# Fitting a Nanobody to a CDGSH Iron-Sulfur Domain

How does a small protein grip a surface that is greasy in one place and charged in the next? That is the problem posed by the target here, a CDGSH iron-sulfur domain-containing protein from Actinomycetota. At the chosen site, nonpolar side chains lie among arginines and aspartates. A binder must therefore offer nonpolar surface and polar groups, each in its place, without burying a charge that has no partner. The binder is a nanobody, a single antibody domain that meets its target mainly through three loops, CDR1 to CDR3. Every structure and every effect on binding reported here is a computed prediction, and none has been measured.

Target sequence: MGVTSITPYRDGPLLVRGDFTLQDQDGNEIDPGRDTVALCRCGKSRMRPFCDGSHKLIGFRAPSGREGGRESPSGSAVPG

Starting nanobody sequence: EVQLVESGGGLVQAGGSLRLSCVASGISSDDFFMAWYRQPPGNERDWVATIYDSYSEYADSVKGRFTVSRDNAKNTLYLQMNSLEPEDTATYYCWDILNGIWGQGTLVTVSS

Computed backbone of the complex, before any changes:
């Protein structure tokens, strides 16, 4: 059985790999037509919920990890 | 390492057609998240089209005239441009949406 991973790309989408189901808020399945998907974080994709690259053009900024930079068990931020 | 090489640009008269190609290397088909953008002279890059296997989207200005497609065996992205207008004059780029990598671009000039 597959493992699901979700990776926030720095300044970009959430990349979802593995075994998962994508649904709207009412529980209706959304078929992306492929196994690996990129989900919009920036809010400007013309293909929402899927990424179309708009994040690069509008200068969207977001960390790969938790807000505040590289997290360690202590929670300290590191510029990245 | 991902590399993208566009080709197929040139000079064409209004109403004509061109087919652009983007050959990708260093990327598997499972990671193939590519789009076409264009940069008109003196302007910023504008989105043209994105393909998600069986699903594609187009800018309003090109709907019905442009068709994006892919050939997984050749790791190649195509843009078929029909009914070209002078406003389509631009350098056309393929773009790896995930890695932020652009090709070198191919110039399309549409004369009236």

Residues are numbered sequentially along each chain. In the starting model, F33 of CDR1 packs against the target's L15, R34, T36, V37 and A38, while D30 and D31 form salt bridges with the target's R17. In CDR2, Y52 lies on the target's R34, M47 and F50. In CDR3, W95 covers the target's G53, K56 and L57, and I97 rests on its D52 and G53. This design is the first baseline, and each mutant is built from the best design so far.

## 1. F33Y and T50V

This mutant carries F33Y in CDR1 and T50V in CDR2, and it is inferior to the baseline by the score. In the baseline, F33 packs on the target's L15, R34, T36, V37 and A38, and T50 packs on its M47. The mutant's pose is not predicted with confidence, so its new contacts cannot be read. Perhaps tyrosine's added hydroxyl suits these largely nonpolar neighbors poorly, though the two mutations are not separated. The baseline stands.

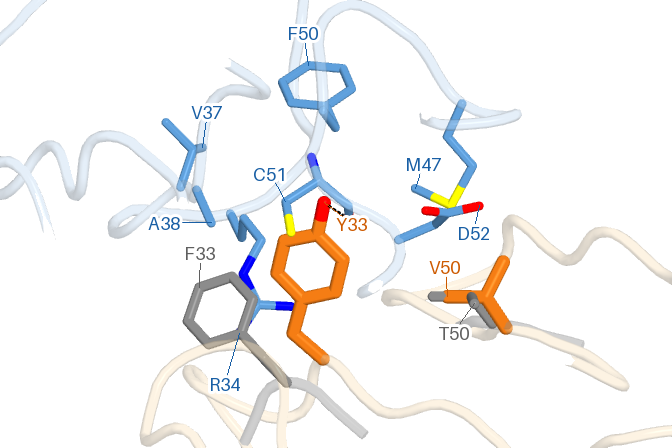
F33Y and T50V near the target's R34, V37, A38 and M47, with the old side chains in gray, the new ones in orange and the target's residues in blue. Dashes in these pictures mark polar contacts in a single prediction; the text follows the consensus of the predictions, so the two can differ.

## 2. D30T, A35Y and G100R

D30T and A35Y in CDR1 join G100R in CDR3. The predicted effect is negative, and the baseline is kept. Here D30 forms a salt bridge with the target's R17 and hydrogen bonds to its R34 and T36. A35 has no lasting contact with the target, and G100 only grazes its K56. The model gives no reliable placement for the replacements. One plausible cost is G100R, which sets a positive charge near the positive K56.

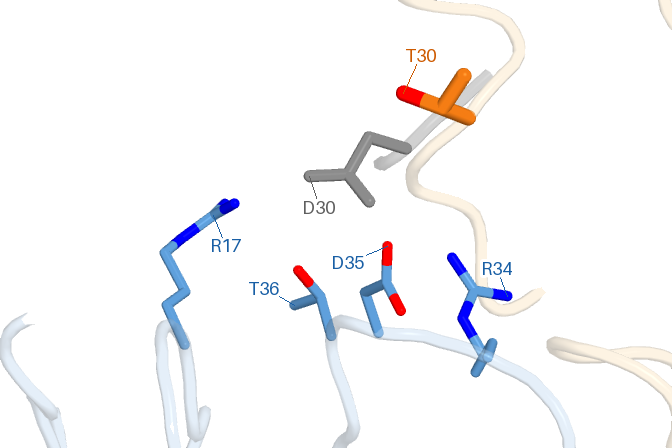
D30T laid onto the baseline pose, near the target's R17, R34, D35 and T36.

## 3. F33D, Y52M and A59Y

The next mutant combines F33D in CDR1 with Y52M and A59Y in CDR2, and the result is a predicted loss. F33 holds the nonpolar contacts already described. Y52 packs on the target's R34, M47 and F50, and its side chain hydrogen-bonds to the backbone of A38. A59 makes no steady contact. With the new pose uncertain, only an inference is possible: aspartate brings a charge to a place where an aromatic ring had nonpolar company. The baseline is unchanged.

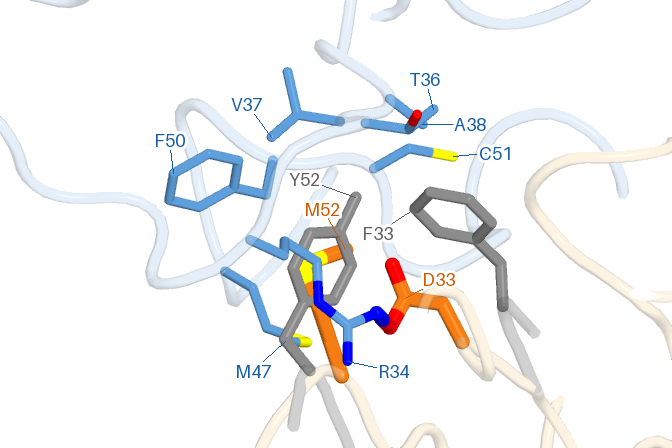
Y52M and F33D beside the target's R34, V37, A38, M47 and F50.

## 4. T50S, Y52F and I97R

T50S and Y52F alter CDR2, while I97R alters CDR3. By the score this mutant is inferior, so none of the three is carried forward. T50 touches the target's M47, Y52 spans its R34, M47 and F50, and I97 packs on its D52 and G53. The mutant's own contacts remain unresolved. Arginine cannot replace isoleucine's nonpolar packing in kind, but the nearby D52 could welcome its charge, so the cause stays open.

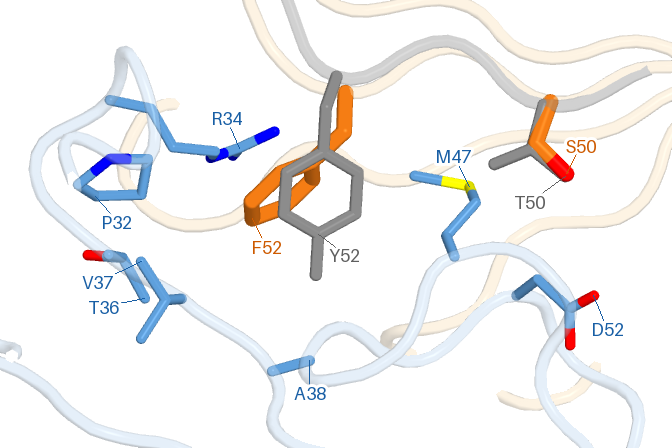
Y52F and T50S laid onto the baseline pose, near the target's R34, A38, M47 and D52.

## 5. Y52P and N99D

Y52P in CDR2 is paired with N99D in CDR3, and this mutant is superior to the baseline by the score. P52 has no steady contact with the target, so the packing and hydrogen bond of Y52 are gone. N99 touched nothing lastingly, whereas D99 packs on the target's Y9 and hydrogen-bonds to it. Elsewhere, the binder's Y55 now packs on the target's F50, and I97 gains packing on C51 and a backbone hydrogen bond to H55. These new contacts may repay what Y52 gave up, although the two mutations are not tested apart. Both enter the new baseline.

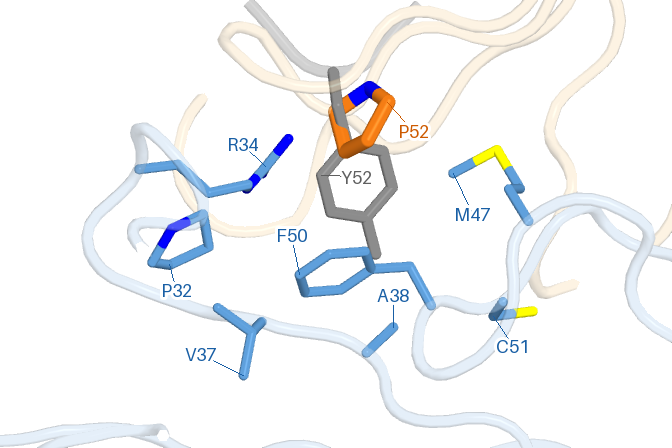
Y52P near the target's R34, A38, M47 and F50.

## 6. S29D and Y55F

S29D in CDR1 and Y55F in CDR2 leave the score essentially unchanged, and the baseline is retained. Residue 29 only skims the target's R34, as serine or as aspartate. Y55 packs on the target's P32 and F50, but F55 merely grazes its D31. The contacts do not explain why losing that packing carries no predicted cost.

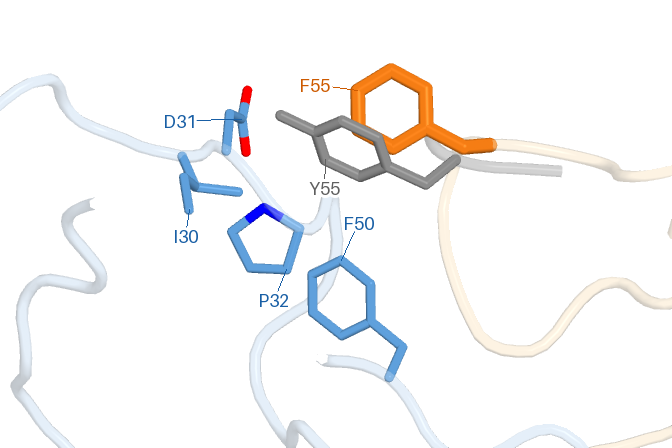
Y55F near the target's I30, D31, P32 and F50.

## 7. F32P, F33L and W95V

Two neighbors in CDR1 change, F32P and F33L, together with W95V in CDR3. The predicted loss is large, and the baseline holds. F32 gives a backbone hydrogen bond to the target's R34, F33 packs on the strand residues around V37, and W95 covers G53, K56 and L57. No trustworthy pose shows what replaces these contacts. Leucine and valine are nonpolar but lack aromatic rings, and valine is far smaller than tryptophan, so lost packing is a reasonable inference.

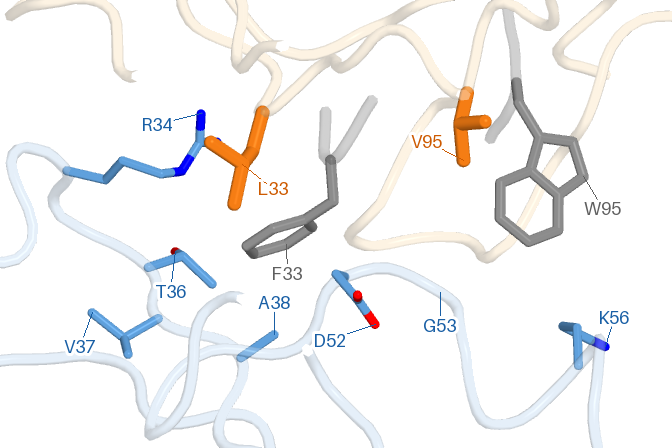
F33L and W95V near the target's T36, V37, A38, G53 and K56.

## 8. D30E, F33L and E57L

This mutant has D30E and F33L in CDR1 and E57L in CDR2, and it is far inferior by the score. In the current baseline D30 only brushes the target's R34 and T36, F33 keeps its full set of contacts, and E57 packs on M47. The replacements cannot be placed with confidence. Since D30E preserves the charge, the loss of F33's ring may matter more, but E57L is also present. Nothing is carried forward.

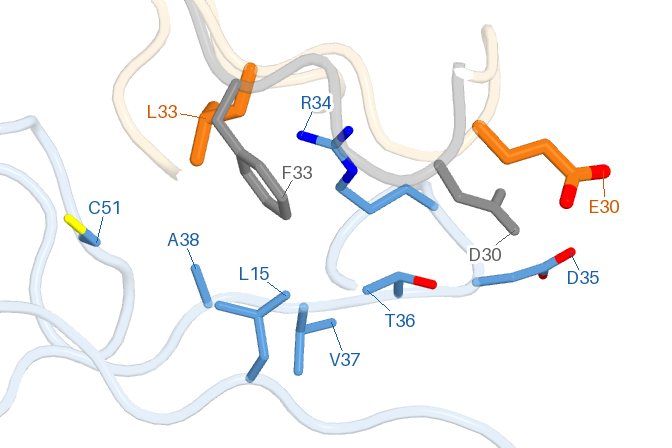
F33L and D30E near the target's L15, R34, T36, V37 and A38.

## 9. M34L, P52W and E57R

M34L lies in CDR1, P52W and E57R in CDR2. Together they have a negative predicted effect, and the baseline remains. Neither M34 nor P52 has a steady contact with the target, while E57 packs on its M47. The new arrangement is uncertain. Tryptophan is much bulkier than proline and may fit badly beside the target, yet the mutant cannot show which mutation is responsible.

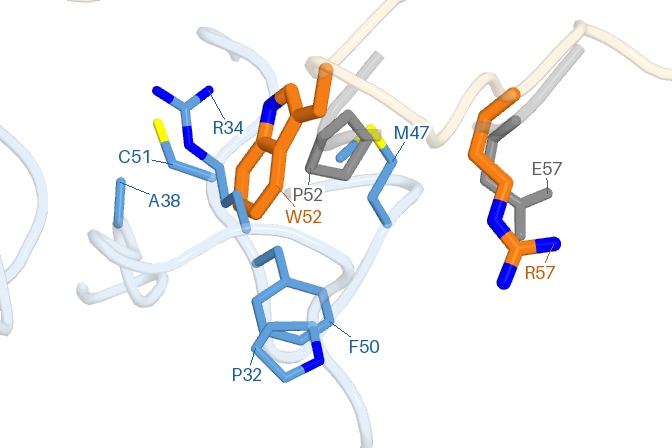
P52W and E57R near the target's R34, A38, M47 and F50.

## 10. D31S, F33T and E57I

D31S and F33T in CDR1 accompany E57I in CDR2, with a large predicted loss. D31 forms a salt bridge with the target's R17, F33 packs along L15, R34, T36, V37 and A38, and E57 touches M47. The mutant's contacts are not dependable enough to interpret. Serine has no charge with which to pair R17, which may be part of the cost. The baseline does not move.

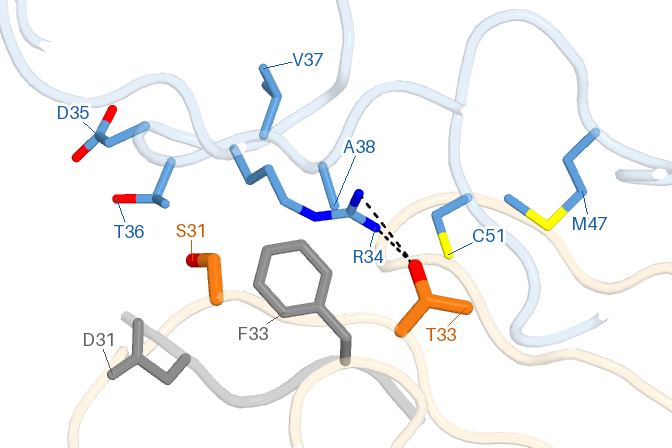
F33T and D31S near the target's R34, D35, T36, V37 and A38.

## 11. P52Y, E57R and D99N

P52Y and D99N restore the starting residues at two positions, and E57R is added in CDR2. This mutant is inferior to the baseline by the score. P52 touches nothing steadily, E57 packs on the target's M47, and D99 both packs on and hydrogen-bonds to its Y9. The new pose is unclear, but asparagine had no lasting contact here in the starting model, so losing the Y9 contact is a likely contributor. The baseline keeps P52, E57 and D99.

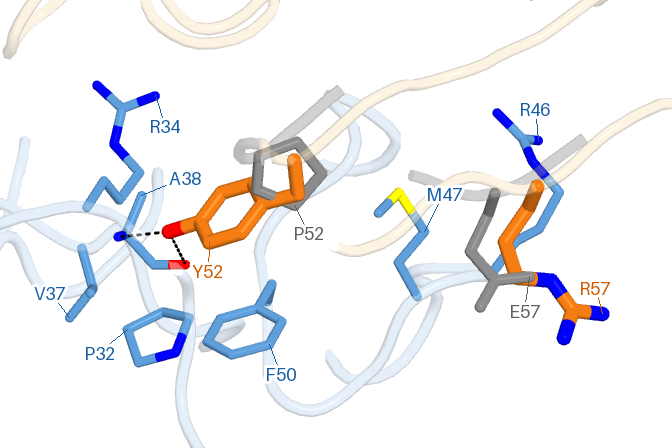
P52Y and E57R near the target's R34, R46, M47 and F50.

## 12. F32Y and L98H

F32Y in CDR1 and L98H in CDR3 give a large predicted loss, and neither is kept. F32 contributes a backbone hydrogen bond to the target's R34. L98 packs on the target's Y9, P13 and L15, and its backbone hydrogen-bonds to H55. What the mutant does instead is not confidently modelled. Histidine is more polar than leucine and probably suits this nonpolar patch less well.

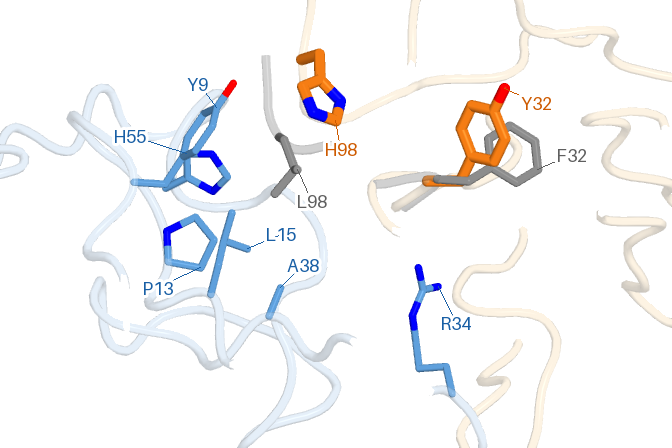
L98H and F32Y laid onto the baseline pose, near the target's Y9, P13, L15, R34 and H55.

## 13. F32Y, S56P and E57R

F32Y in CDR1 combines with S56P and E57R in CDR2, and the mutant is far superior by the score. Y32 keeps the backbone hydrogen bond to the target's R34, residue 56 still has no steady contact, and R57 packs on M47 as E57 did. Around them, the binder's W47 gains packing on M47, P52 on F50 and D53 on P32, while Y55 loses F50. This broader packing may help, but the contacts do not fully account for so large a gain or assign it to one mutation. All three enter the new baseline.

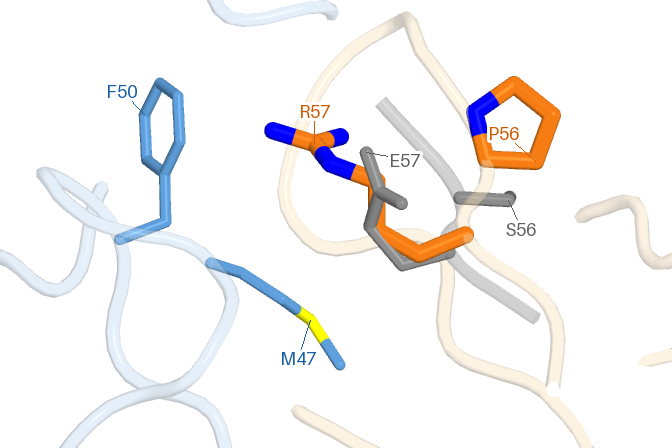
E57R and S56P near the target's M47 and F50.

## 14. S29D, D30Q and M34L

All three mutations, S29D, D30Q and M34L, fall in CDR1, and they bring a predicted gain. Residues 29 and 34 have no steady contact before or after. D30 has a backbone hydrogen bond to the target's R34 and side-chain hydrogen bonds to the backbone of D35 and T36, but its negative charge also sits close to that of D35. Q30 only skims R17. Neutral glutamine may relieve the repulsion by more than the lost hydrogen bonds cost. The trio is carried forward.

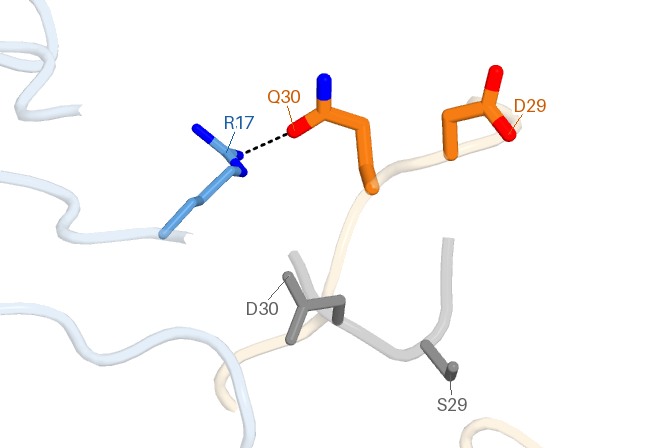
D30Q and S29D near the target's R17, with the earlier binder laid onto the new pose.

## 15. T50I and R57K

T50I and R57K both lie in CDR2, and their predicted effect is strongly negative. I50 still packs on the target's M47 and adds D52, while K57 stays on M47. The visible loss is at the binder's S54, which gives up its packing on D31 and its side-chain hydrogen bond to the D31 backbone. That may contribute, but it hardly explains the size of the drop. The baseline keeps T50 and R57.

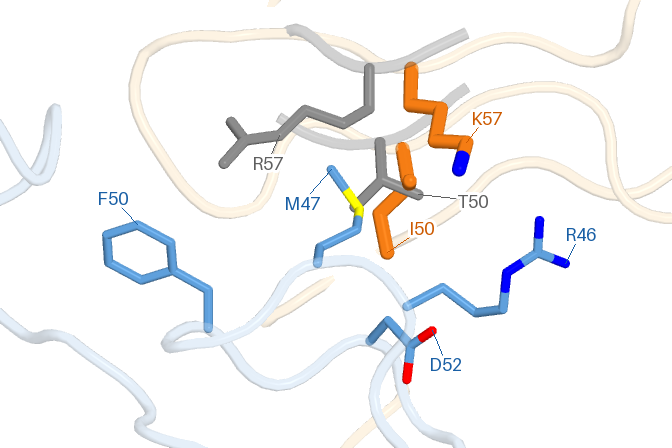
T50I and R57K near the target's R46, M47, F50 and D52.

## 16. D31R, T50V and L98F

D31R in CDR1, T50V in CDR2 and L98F in CDR3 make a mutant far inferior by the score, and the baseline survives. D31 now packs on and hydrogen-bonds to the target's T36, T50 packs on M47, and L98 covers Y9, P13 and L15. The altered pose cannot be trusted in detail. D31R reverses a charge on a surface that holds the target's own arginines, a plausible penalty among three untested separately.

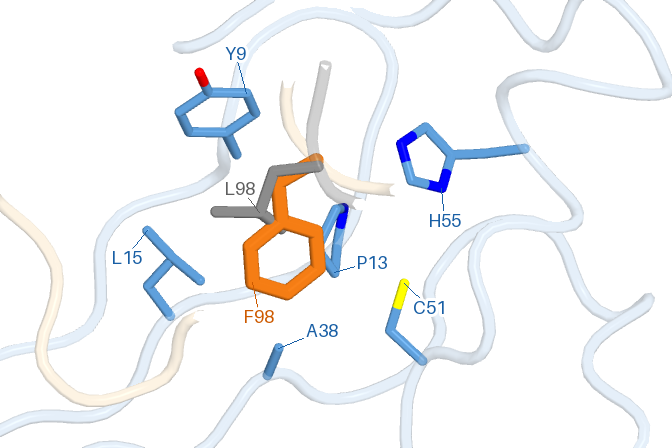
L98F laid onto the baseline pose, near the target's Y9, P13, L15 and H55.

## The best design

The overall best is the mutant with S29D, D30Q and M34L added to the earlier Y52P, N99D, F32Y, S56P and E57R. Its predicted gain over the starting design is large, and its modelled interface is confident.

Final nanobody sequence: EVQLVESGGGLVQAGGSLRLSCVASGISDQDYFLAWYRQPPGNERDWVATIPDSYPRYADSVKGRFTVSRDNAKNTLYLQMNSLEPEDTATYYCWDILDGIWGQGTLVTVSS

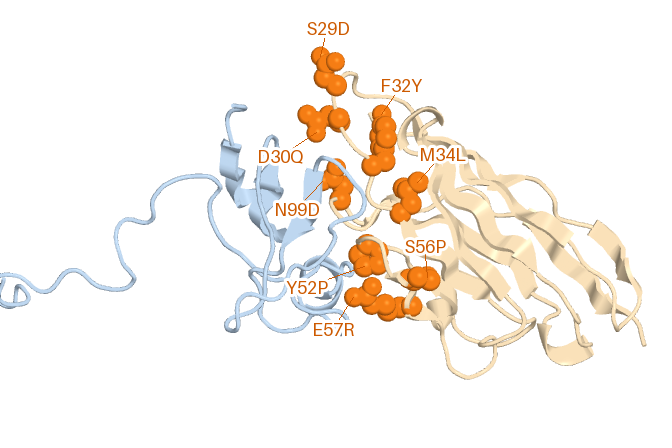
The whole final complex, with the target in pale blue, the binder in pale orange and the side chains that differ from the start as orange spheres.

## What this target wants from a binder

The predictions favor a nonpolar core flanked by a few well-chosen polar groups. At position 33 they favor phenylalanine against the target's T36, V37 and A38: tyrosine, leucine, threonine and aspartate all appear in losing mutants, though never alone. In CDR3, leucine at 98 suits the patch of Y9, P13 and L15, and histidine and phenylalanine both accompany large losses. Tryptophan at 95 and isoleucine at 97 complete this nonpolar face, each with only one replacement tried, in company.

Among the polar positions, an acid at 99 is favored for its contact with Y9, and an acid at 31 for its contact with T36. At 30, neutral glutamine belongs to a winning trio, perhaps because it avoids the target's D35. In CDR2, proline at 52 outlasts tyrosine and tryptophan, and threonine at 50 outlasts valine, serine and isoleucine, all in combinations. Arginine at 57 is in the best design but also in two losing mutants, so its value seems to depend on its partners.

The predictions advise against placing charge or extra polarity in the nonpolar core, trimming its large side chains, and adding positive charge near the target's arginines or K56. Because every mutant combines mutations, these remain preferences to test one at a time.